# A nanobody interface with a Nocardia primase/polymerase domain protein

The starting design is a 124-residue nanobody modelled against a DNA primase/polymerase bifunctional N-terminal domain-containing protein from Nocardia. All structures and effects on binding described here are computed, and none has been checked by experiment.

Target sequence: MNVEKLRTVEDWVAFYRHEYTLPVTERGGFVMLPVTSRIGVVHLPTVRAERVRHCLTEQGTAGPMLARQIRWSFLVVPDSRPGVQVLDVLNRLDIGIPGVGSAVMLPTGLGRWTREGCHWVVPPSRDNELPPLSVVITTALAVGAGGED

Starting design: QVQLVETGGGLVQPGGSLRLSCTASGFSVNSYAVNWVRQAPGKGLEWLSGIGGGSGTTSYADSVKGRFTISRDNAKNTLYLQMNSLQPDDTAVYFCARNWTRKRYFSIDFLSYWGQGTQVTVSS

Numbering runs sequentially along each chain and follows no antibody scheme. The binder sits on the target mainly through CDR3, where Trp100 lies against target His43, Arg71, Asp94, Ile95 and Gly96. Binder Thr101, Lys103 and Tyr105 make polar contacts with the target's Asn91 to Asp94 stretch, while Asp109 and Phe110 meet its Arg68 to Arg71 segment. Binder Ser112 and Tyr113 flank target Pro98. From the framework, Gln39, Leu45, Phe95 and Trp114 cover a target patch that includes Phe30, Met32 and Met105.

Each variant is compared with the parent sequence, meaning the best design up to that point.

## The CDR3 contact surface

Here Lys103Ser, Asp109Asn and Tyr113Thr are examined together. Predicted binding is greatly diminished, and the variant has no reliable pose. In the parent, Lys103 forms a salt bridge with target Asp94, Asp109 hydrogen-bonds to the backbone of target Ile70 and Arg71, and Tyr113 rests on target Pro98, Gly101 and Ser102. Two charges and an aromatic ring go at once, so their effects cannot be separated.

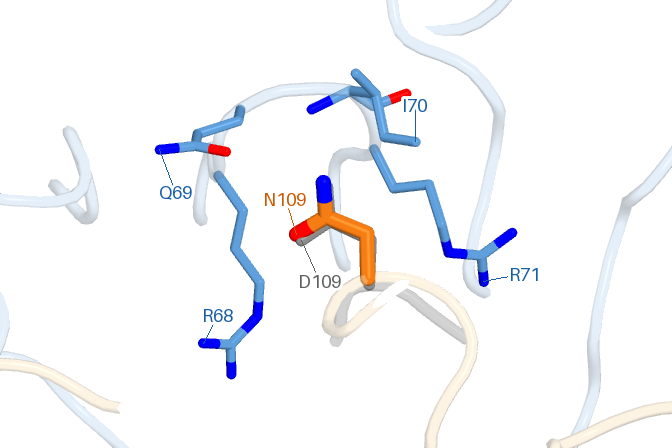
Asp109Asn laid onto the parent's pose beside target Arg68 to Arg71, with the old side chain gray, the new one orange and target residues blue. Only one of the repeated predictions is pictured each time, with dashes for its possible hydrogen bonds; the text goes by what most predictions agree on, which may be fewer bonds.

Against the target, the variant with Thr101Ile, Tyr105Leu and Tyr113Phe is predicted to perform far worse than the parent sequence. The original residues hydrogen-bond to target Asn91, Asp94 and the Gly99 backbone, respectively. Each mutation removes a hydroxyl, which may leave those polar groups without partners, although the model cannot place the variant well enough to show this.

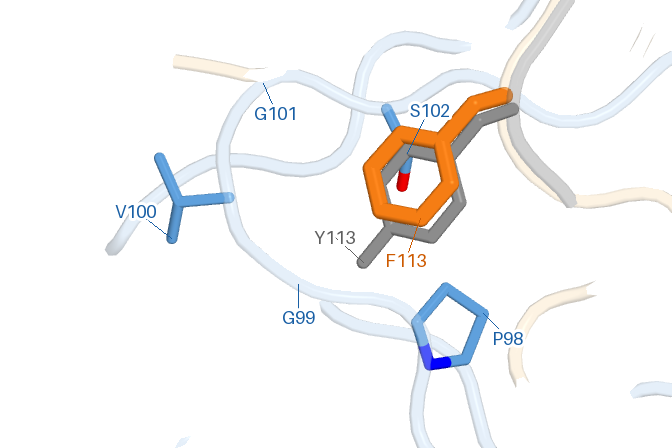
Tyr113Phe beside target Pro98 to Ser102.

For Trp100Tyr, the model expects binding to fall steeply. Tryptophan's broad indole spans the target from His43 and Arg71 to Gly96, whereas the tyrosine variant finds no dependable placement. This parent may rely on the larger ring's coverage to stay seated.

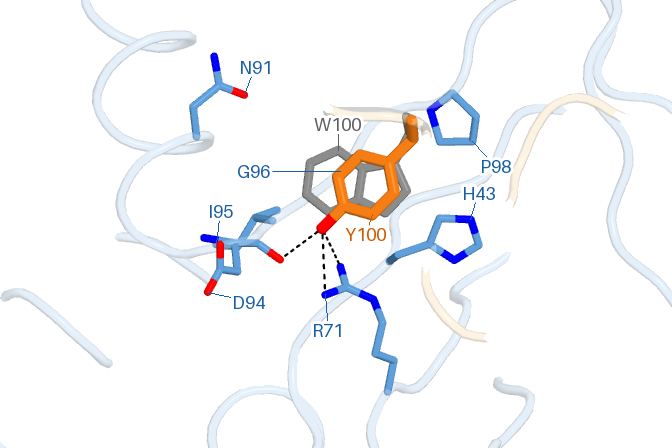
Trp100Tyr among target His43, Arg71, Asp94, Ile95, Gly96 and Pro98.

As long as Tyr105Leu is included, the binder is expected to underperform the parent sequence by a wide margin. Tyrosine both leans on target Asp94 and hydrogen-bonds to it. The leucine variant's pose is uncertain, but a hydrocarbon side chain cannot donate a hydrogen bond to a carboxylate, which plausibly contributes to the loss.

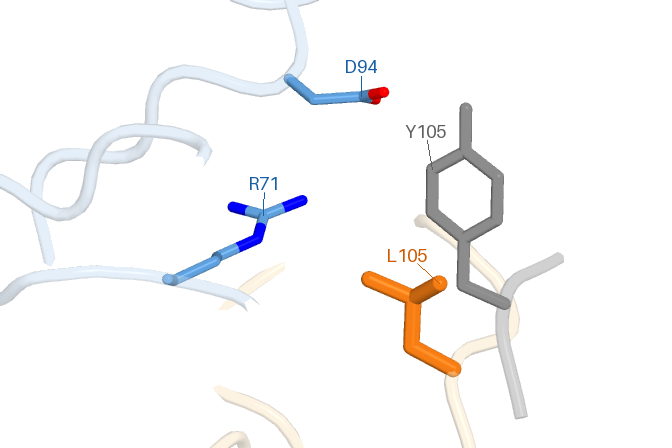
Tyr105Leu near target Arg71 and Asp94.

Here Ser28Thr, Lys103Arg and Phe106Leu are examined. Computed binding is sharply diminished, with no clear bound arrangement. Of the original residues, only Lys103 holds the target steadily, through Asp94 and the backbone of Asn91 and Arg92. Arginine keeps the charge but changes the reach and hydrogen-bond geometry. The other two mutations could also matter by altering loop shape.

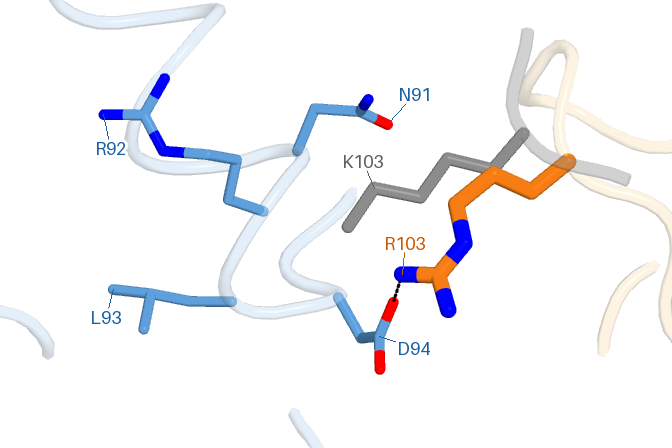
Lys103Arg beside target Asn91 to Asp94.

The variant with Asp109Pro, Phe110Leu and Tyr113Asn is predicted to fare much worse against the target than the parent sequence. Asp109 uses both its side chain and its backbone to hydrogen-bond with target Arg71, and proline offers neither a carboxylate nor a backbone NH. The aromatic rings lying on target Ile70 and Pro98 also disappear. Any of these losses could explain why the model cannot settle on a pose.

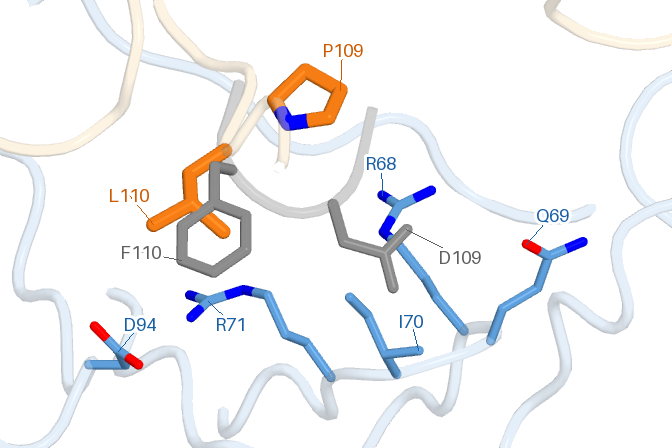
Asp109Pro and Phe110Leu laid onto the parent's pose, with target Arg68 to Arg71 and Asp94.

For Tyr105Lys, Asp109Arg and Tyr113Ser together, the model expects a large fall in binding. Lysine could in principle replace tyrosine's hydrogen bond to target Asp94 with a salt bridge. However, Arg109 would bring positive charge toward target Arg68 and Arg71, and Ser113 has no ring to cover target Pro98. Without a trustworthy pose these remain inferences, and the starting design stays the parent.

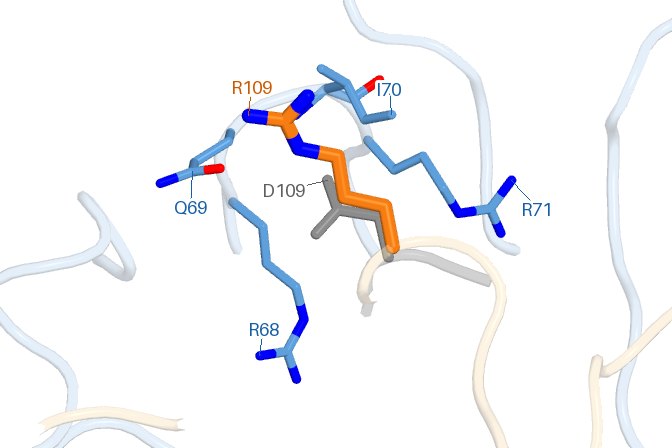
Asp109Arg laid onto the parent's pose beside target Arg68 to Arg71.

## CDR3 around target Asp94 and His43

With Arg104Ser included, the binder is predicted to outbind the parent sequence by a large margin. Neither arginine nor serine makes a lasting target contact at this CDR3 position, though binder Trp100 now also reaches target Pro98. Direct contacts therefore explain little. Serine may let the loop settle differently, or removing a positive charge may ease the approach to an arginine-rich site. Arg104Ser is carried forward in the new parent sequence.

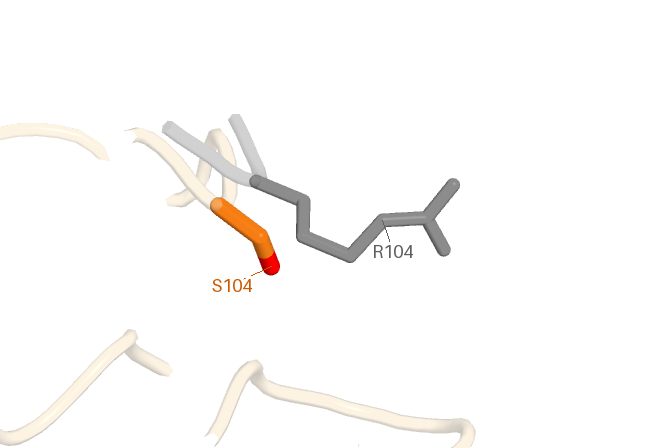
Arg104Ser, with no target residue close enough to be drawn.

Here Thr101Asn, Lys103Arg and Ser112Asp are examined, and modelled binding is strongly diminished. Binder position 101 trades a glancing contact with target Asn91 for one with Asp94. Arg103 keeps the salt bridge to target Asp94 but releases Asn91. Asp112 still touches target Pro98, yet loses serine's hydrogen bond to target His43 and its backbone pairing with target Ala103.

Elsewhere, binder Phe110 gains contact with target Ile70, while Tyr105 loses its hydrogen bond to target Asp94 and the framework loses some packing against target Phe30 and Met105. The spread of changes suggests that the binder shifts on its site.

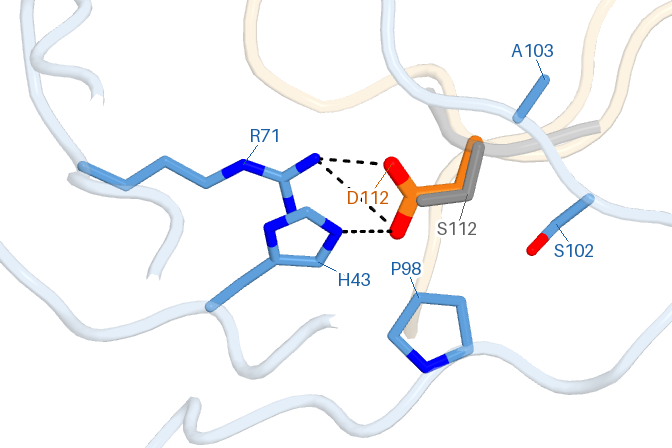
Ser112Asp among target His43, Arg71, Pro98, Ser102 and Ala103.

Against the target, the Lys103Ser variant is predicted to perform far worse than the parent sequence. In this parent, lysine lies along target Asn91, hydrogen-bonds to its backbone and pairs with target Asp94. Serine is short and uncharged, so it probably cannot bridge these groups, and no convincing complex emerges.

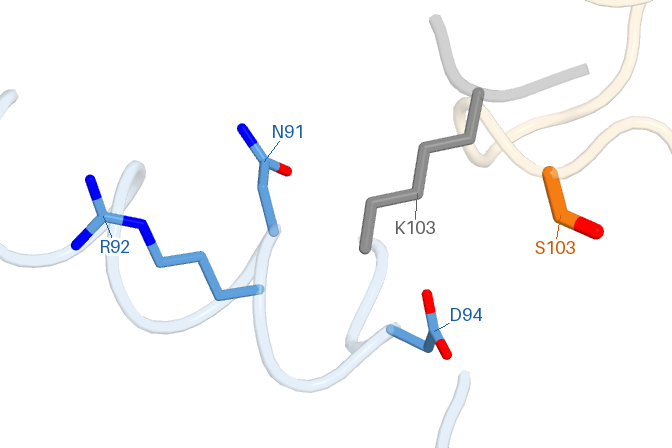
Lys103Ser near target Asn91, Arg92 and Asp94.

For Ser112Tyr, the model expects binding to drop heavily. Serine hydrogen-bonds to target His43 while its backbone pairs with that of target Ala103, bringing the chains close together. A bulky ring probably has too little room there, though the variant cannot be placed reliably.

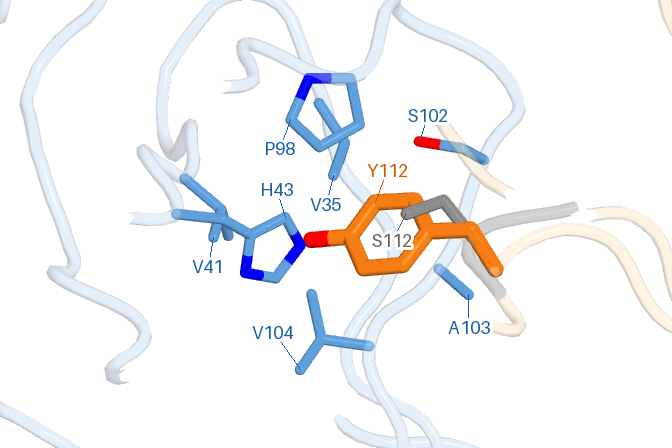
Ser112Tyr among target Val35, Val41, His43, Pro98 and Ala103.

As long as it carries Tyr105Met, the binder is expected to fall far short of the parent sequence. Methionine only grazes target Asp94, where tyrosine supplies both packing and a hydrogen bond. Together with the leucine result, this suggests that hydrophobic bulk is a poor substitute for a hydroxyl held on a rigid ring.

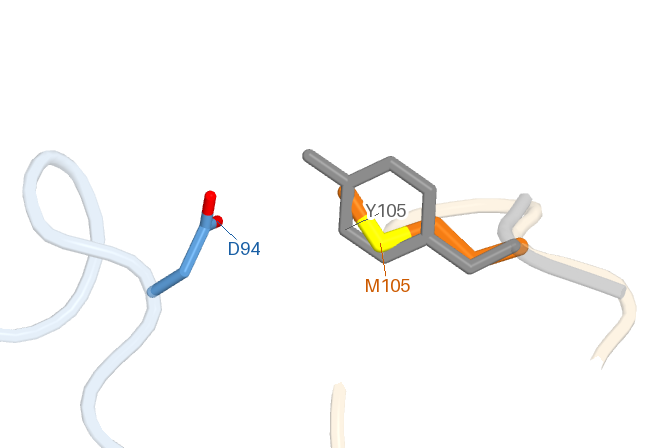
Tyr105Met beside target Asp94.

Here Val34Ile, Trp100Phe and Lys103Arg are examined. Predicted binding is diminished by the combination. Binder position 34, in CDR1, has no stable target contact before or after. Phe100 retains target His43, Arg71, Gly96 and Pro98 but gives up Asp94 and Ile95. Arg103 keeps the salt bridge, hydrogen-bonds to the backbone of target Asn91 and Arg92, and moves its packing from Asn91 to Arg92. The smaller ring or the larger cation could each contribute.

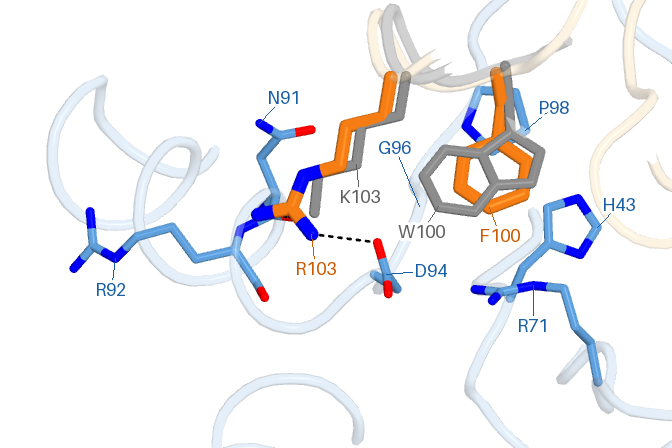
Trp100Phe and Lys103Arg with target His43, Arg71, Asn91, Arg92, Asp94 and Pro98.

The variant with Lys103Arg alone is computed to perform much worse against the target than the parent sequence. Arginine preserves the salt bridge with target Asp94 and rests on target Arg92, but loses lysine's packing and hydrogen bond at target Asn91. Charge alone thus appears insufficient. Since arginine does reach that backbone in the preceding variant, its fit seems to depend on the surrounding sequence.

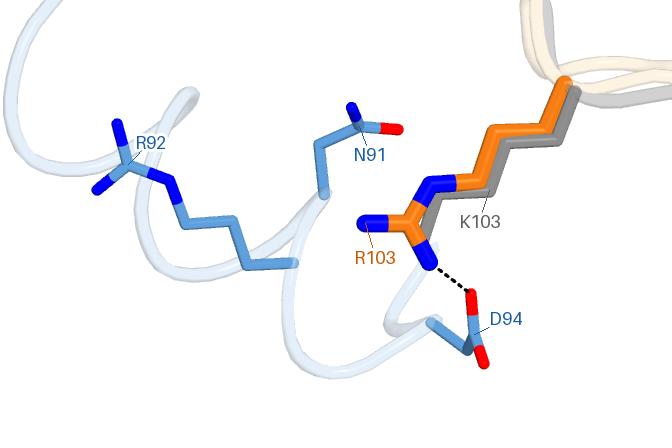
Lys103Arg near target Asn91, Arg92 and Asp94.

## CDR3 around target Arg71 and Pro98

For Asp109Phe, the model expects binding to fall sharply. The parent's aspartate nestles against target Arg68 to Arg71 and hydrogen-bonds to the backbone of Gln69, Ile70 and Arg71. A phenyl ring cannot accept those bonds and needs more space, which may be why no credible pose is found.

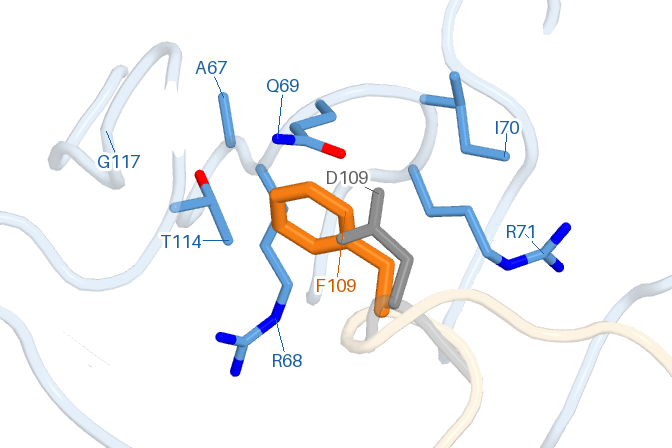
Asp109Phe laid onto the parent's pose, with target Ala67 to Arg71, Thr114 and Gly117.

With Asp109Met included, the binder is predicted to trail the parent sequence badly. Its placement is again unresolved. Methionine is more flexible than phenylalanine but likewise cannot reproduce aspartate's bonds to the target backbone. This points to the missing carboxylate, beyond any problem of shape.

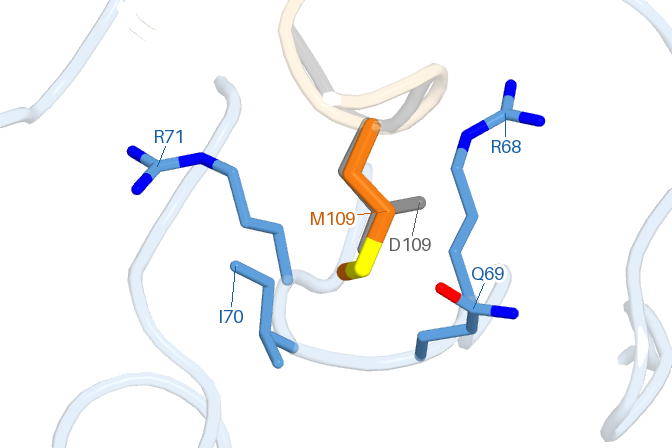
Asp109Met laid onto the parent's pose beside target Arg68 to Arg71.

Here Gly54Arg, Trp100Tyr and Ile108Val are examined. Predicted binding is enhanced, and all three are carried forward. Binder position 54, in CDR2, has no persistent target contact either way, and Val108 drops isoleucine's faint contact with target Trp113. Tyr100 still lies against target His43, Gly96 and Pro98. It gives up target Ile95, and replaces packing with hydrogen bonds at target Arg71 and the Asp94 backbone.

Nearby, binder Lys103 gains a hydrogen bond to the target Arg92 backbone and shifts its packing from Asn91 to Asp94, while binder Phe110 gains contact with target Ile70. Tyrosine's polar bonds may help, but Trp100Tyr alone is strongly unfavorable in the starting design. Its value probably depends on Ser104 or the accompanying mutations, and none of the three can take sole credit.

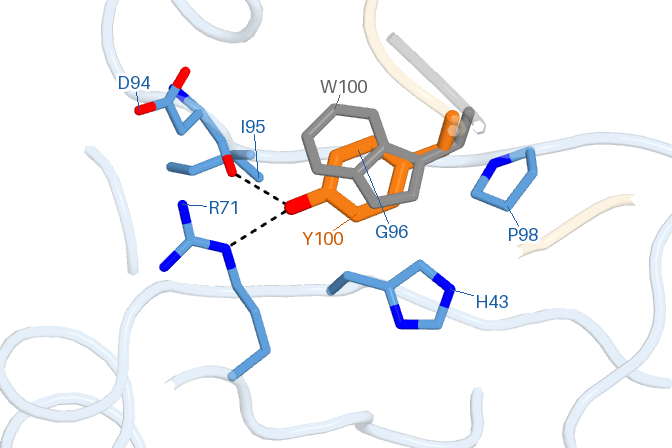
Trp100Tyr with target His43, Arg71, Asp94, Ile95, Gly96 and Pro98.

Against the target, the Ser112Arg variant is predicted to perform far worse than the parent sequence. Serine's close fit with target His43, Pro98 and Ala103 gives way to an undetermined pose. Acidic, aromatic and basic replacements all appear in poorly ranked variants, which suggests that this position needs a small hydrogen-bonding side chain.

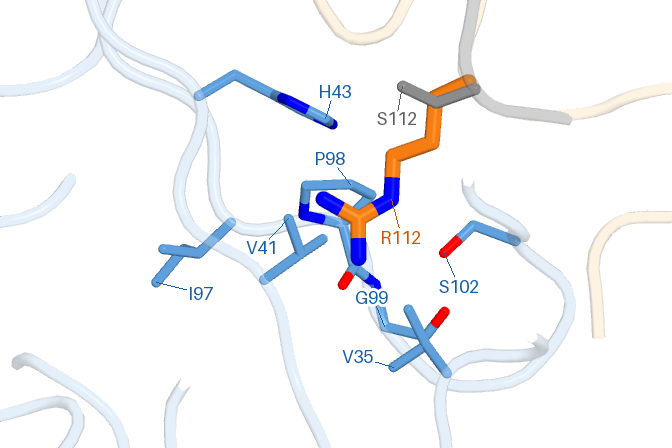
Ser112Arg laid onto the parent's pose near target Val35, Val41, His43, Pro98 and Ser102.

## The whole interface

The best design overall carries Gly54Arg, Trp100Tyr, Arg104Ser and Ile108Val. It is predicted to bind far better than the starting design, and its interface is modelled with confidence.

Final design: QVQLVETGGGLVQPGGSLRLSCTASGFSVNSYAVNWVRQAPGKGLEWLSGIGGRSGTTSYADSVKGRFTISRDNAKNTLYLQMNSLQPDDTAVYFCARNYTRKSYFSVDFLSYWGQGTQVTVSS

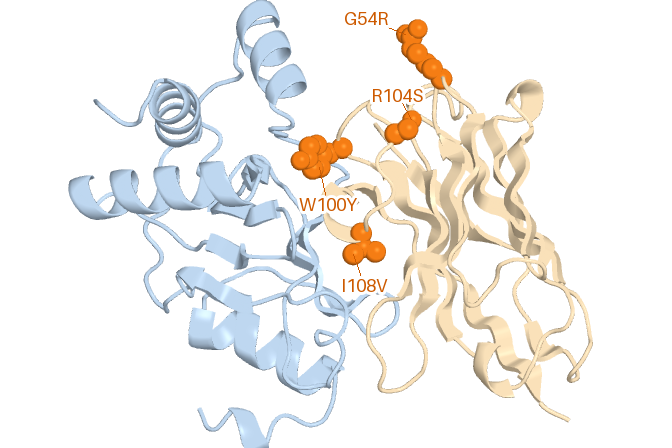
The whole final complex, with the target pale blue, the binder pale orange and side chains that differ from the start shown as orange spheres.

The predictions favor a CDR3 with precisely sized polar side chains. Lys103 and Tyr105 converge on target Asp94, Asp109 grips the target backbone from Gln69 to Arg71, and Ser112 fits against target His43 and Ala103. Binder position 100 suits an aromatic ring, either tryptophan or, alongside Arg54, Ser104 and Val108, tyrosine. At position 104, serine is favored over arginine despite making no steady contact.

Further support comes from binder Thr101 at target Asn91, Phe110 on target Ile70 and Arg71, and Tyr113 on target Pro98, although these are only varied in combination. The framework contacts around target Phe30 and Met105 are present in the final model, but their binder residues are never mutated.

The predictions argue against shortening Lys103 or exchanging it for arginine, placing hydrophobic side chains at 105 or 109, and enlarging Ser112. They favor keeping each polar group's reach and hydrogen-bond geometry as well as its charge.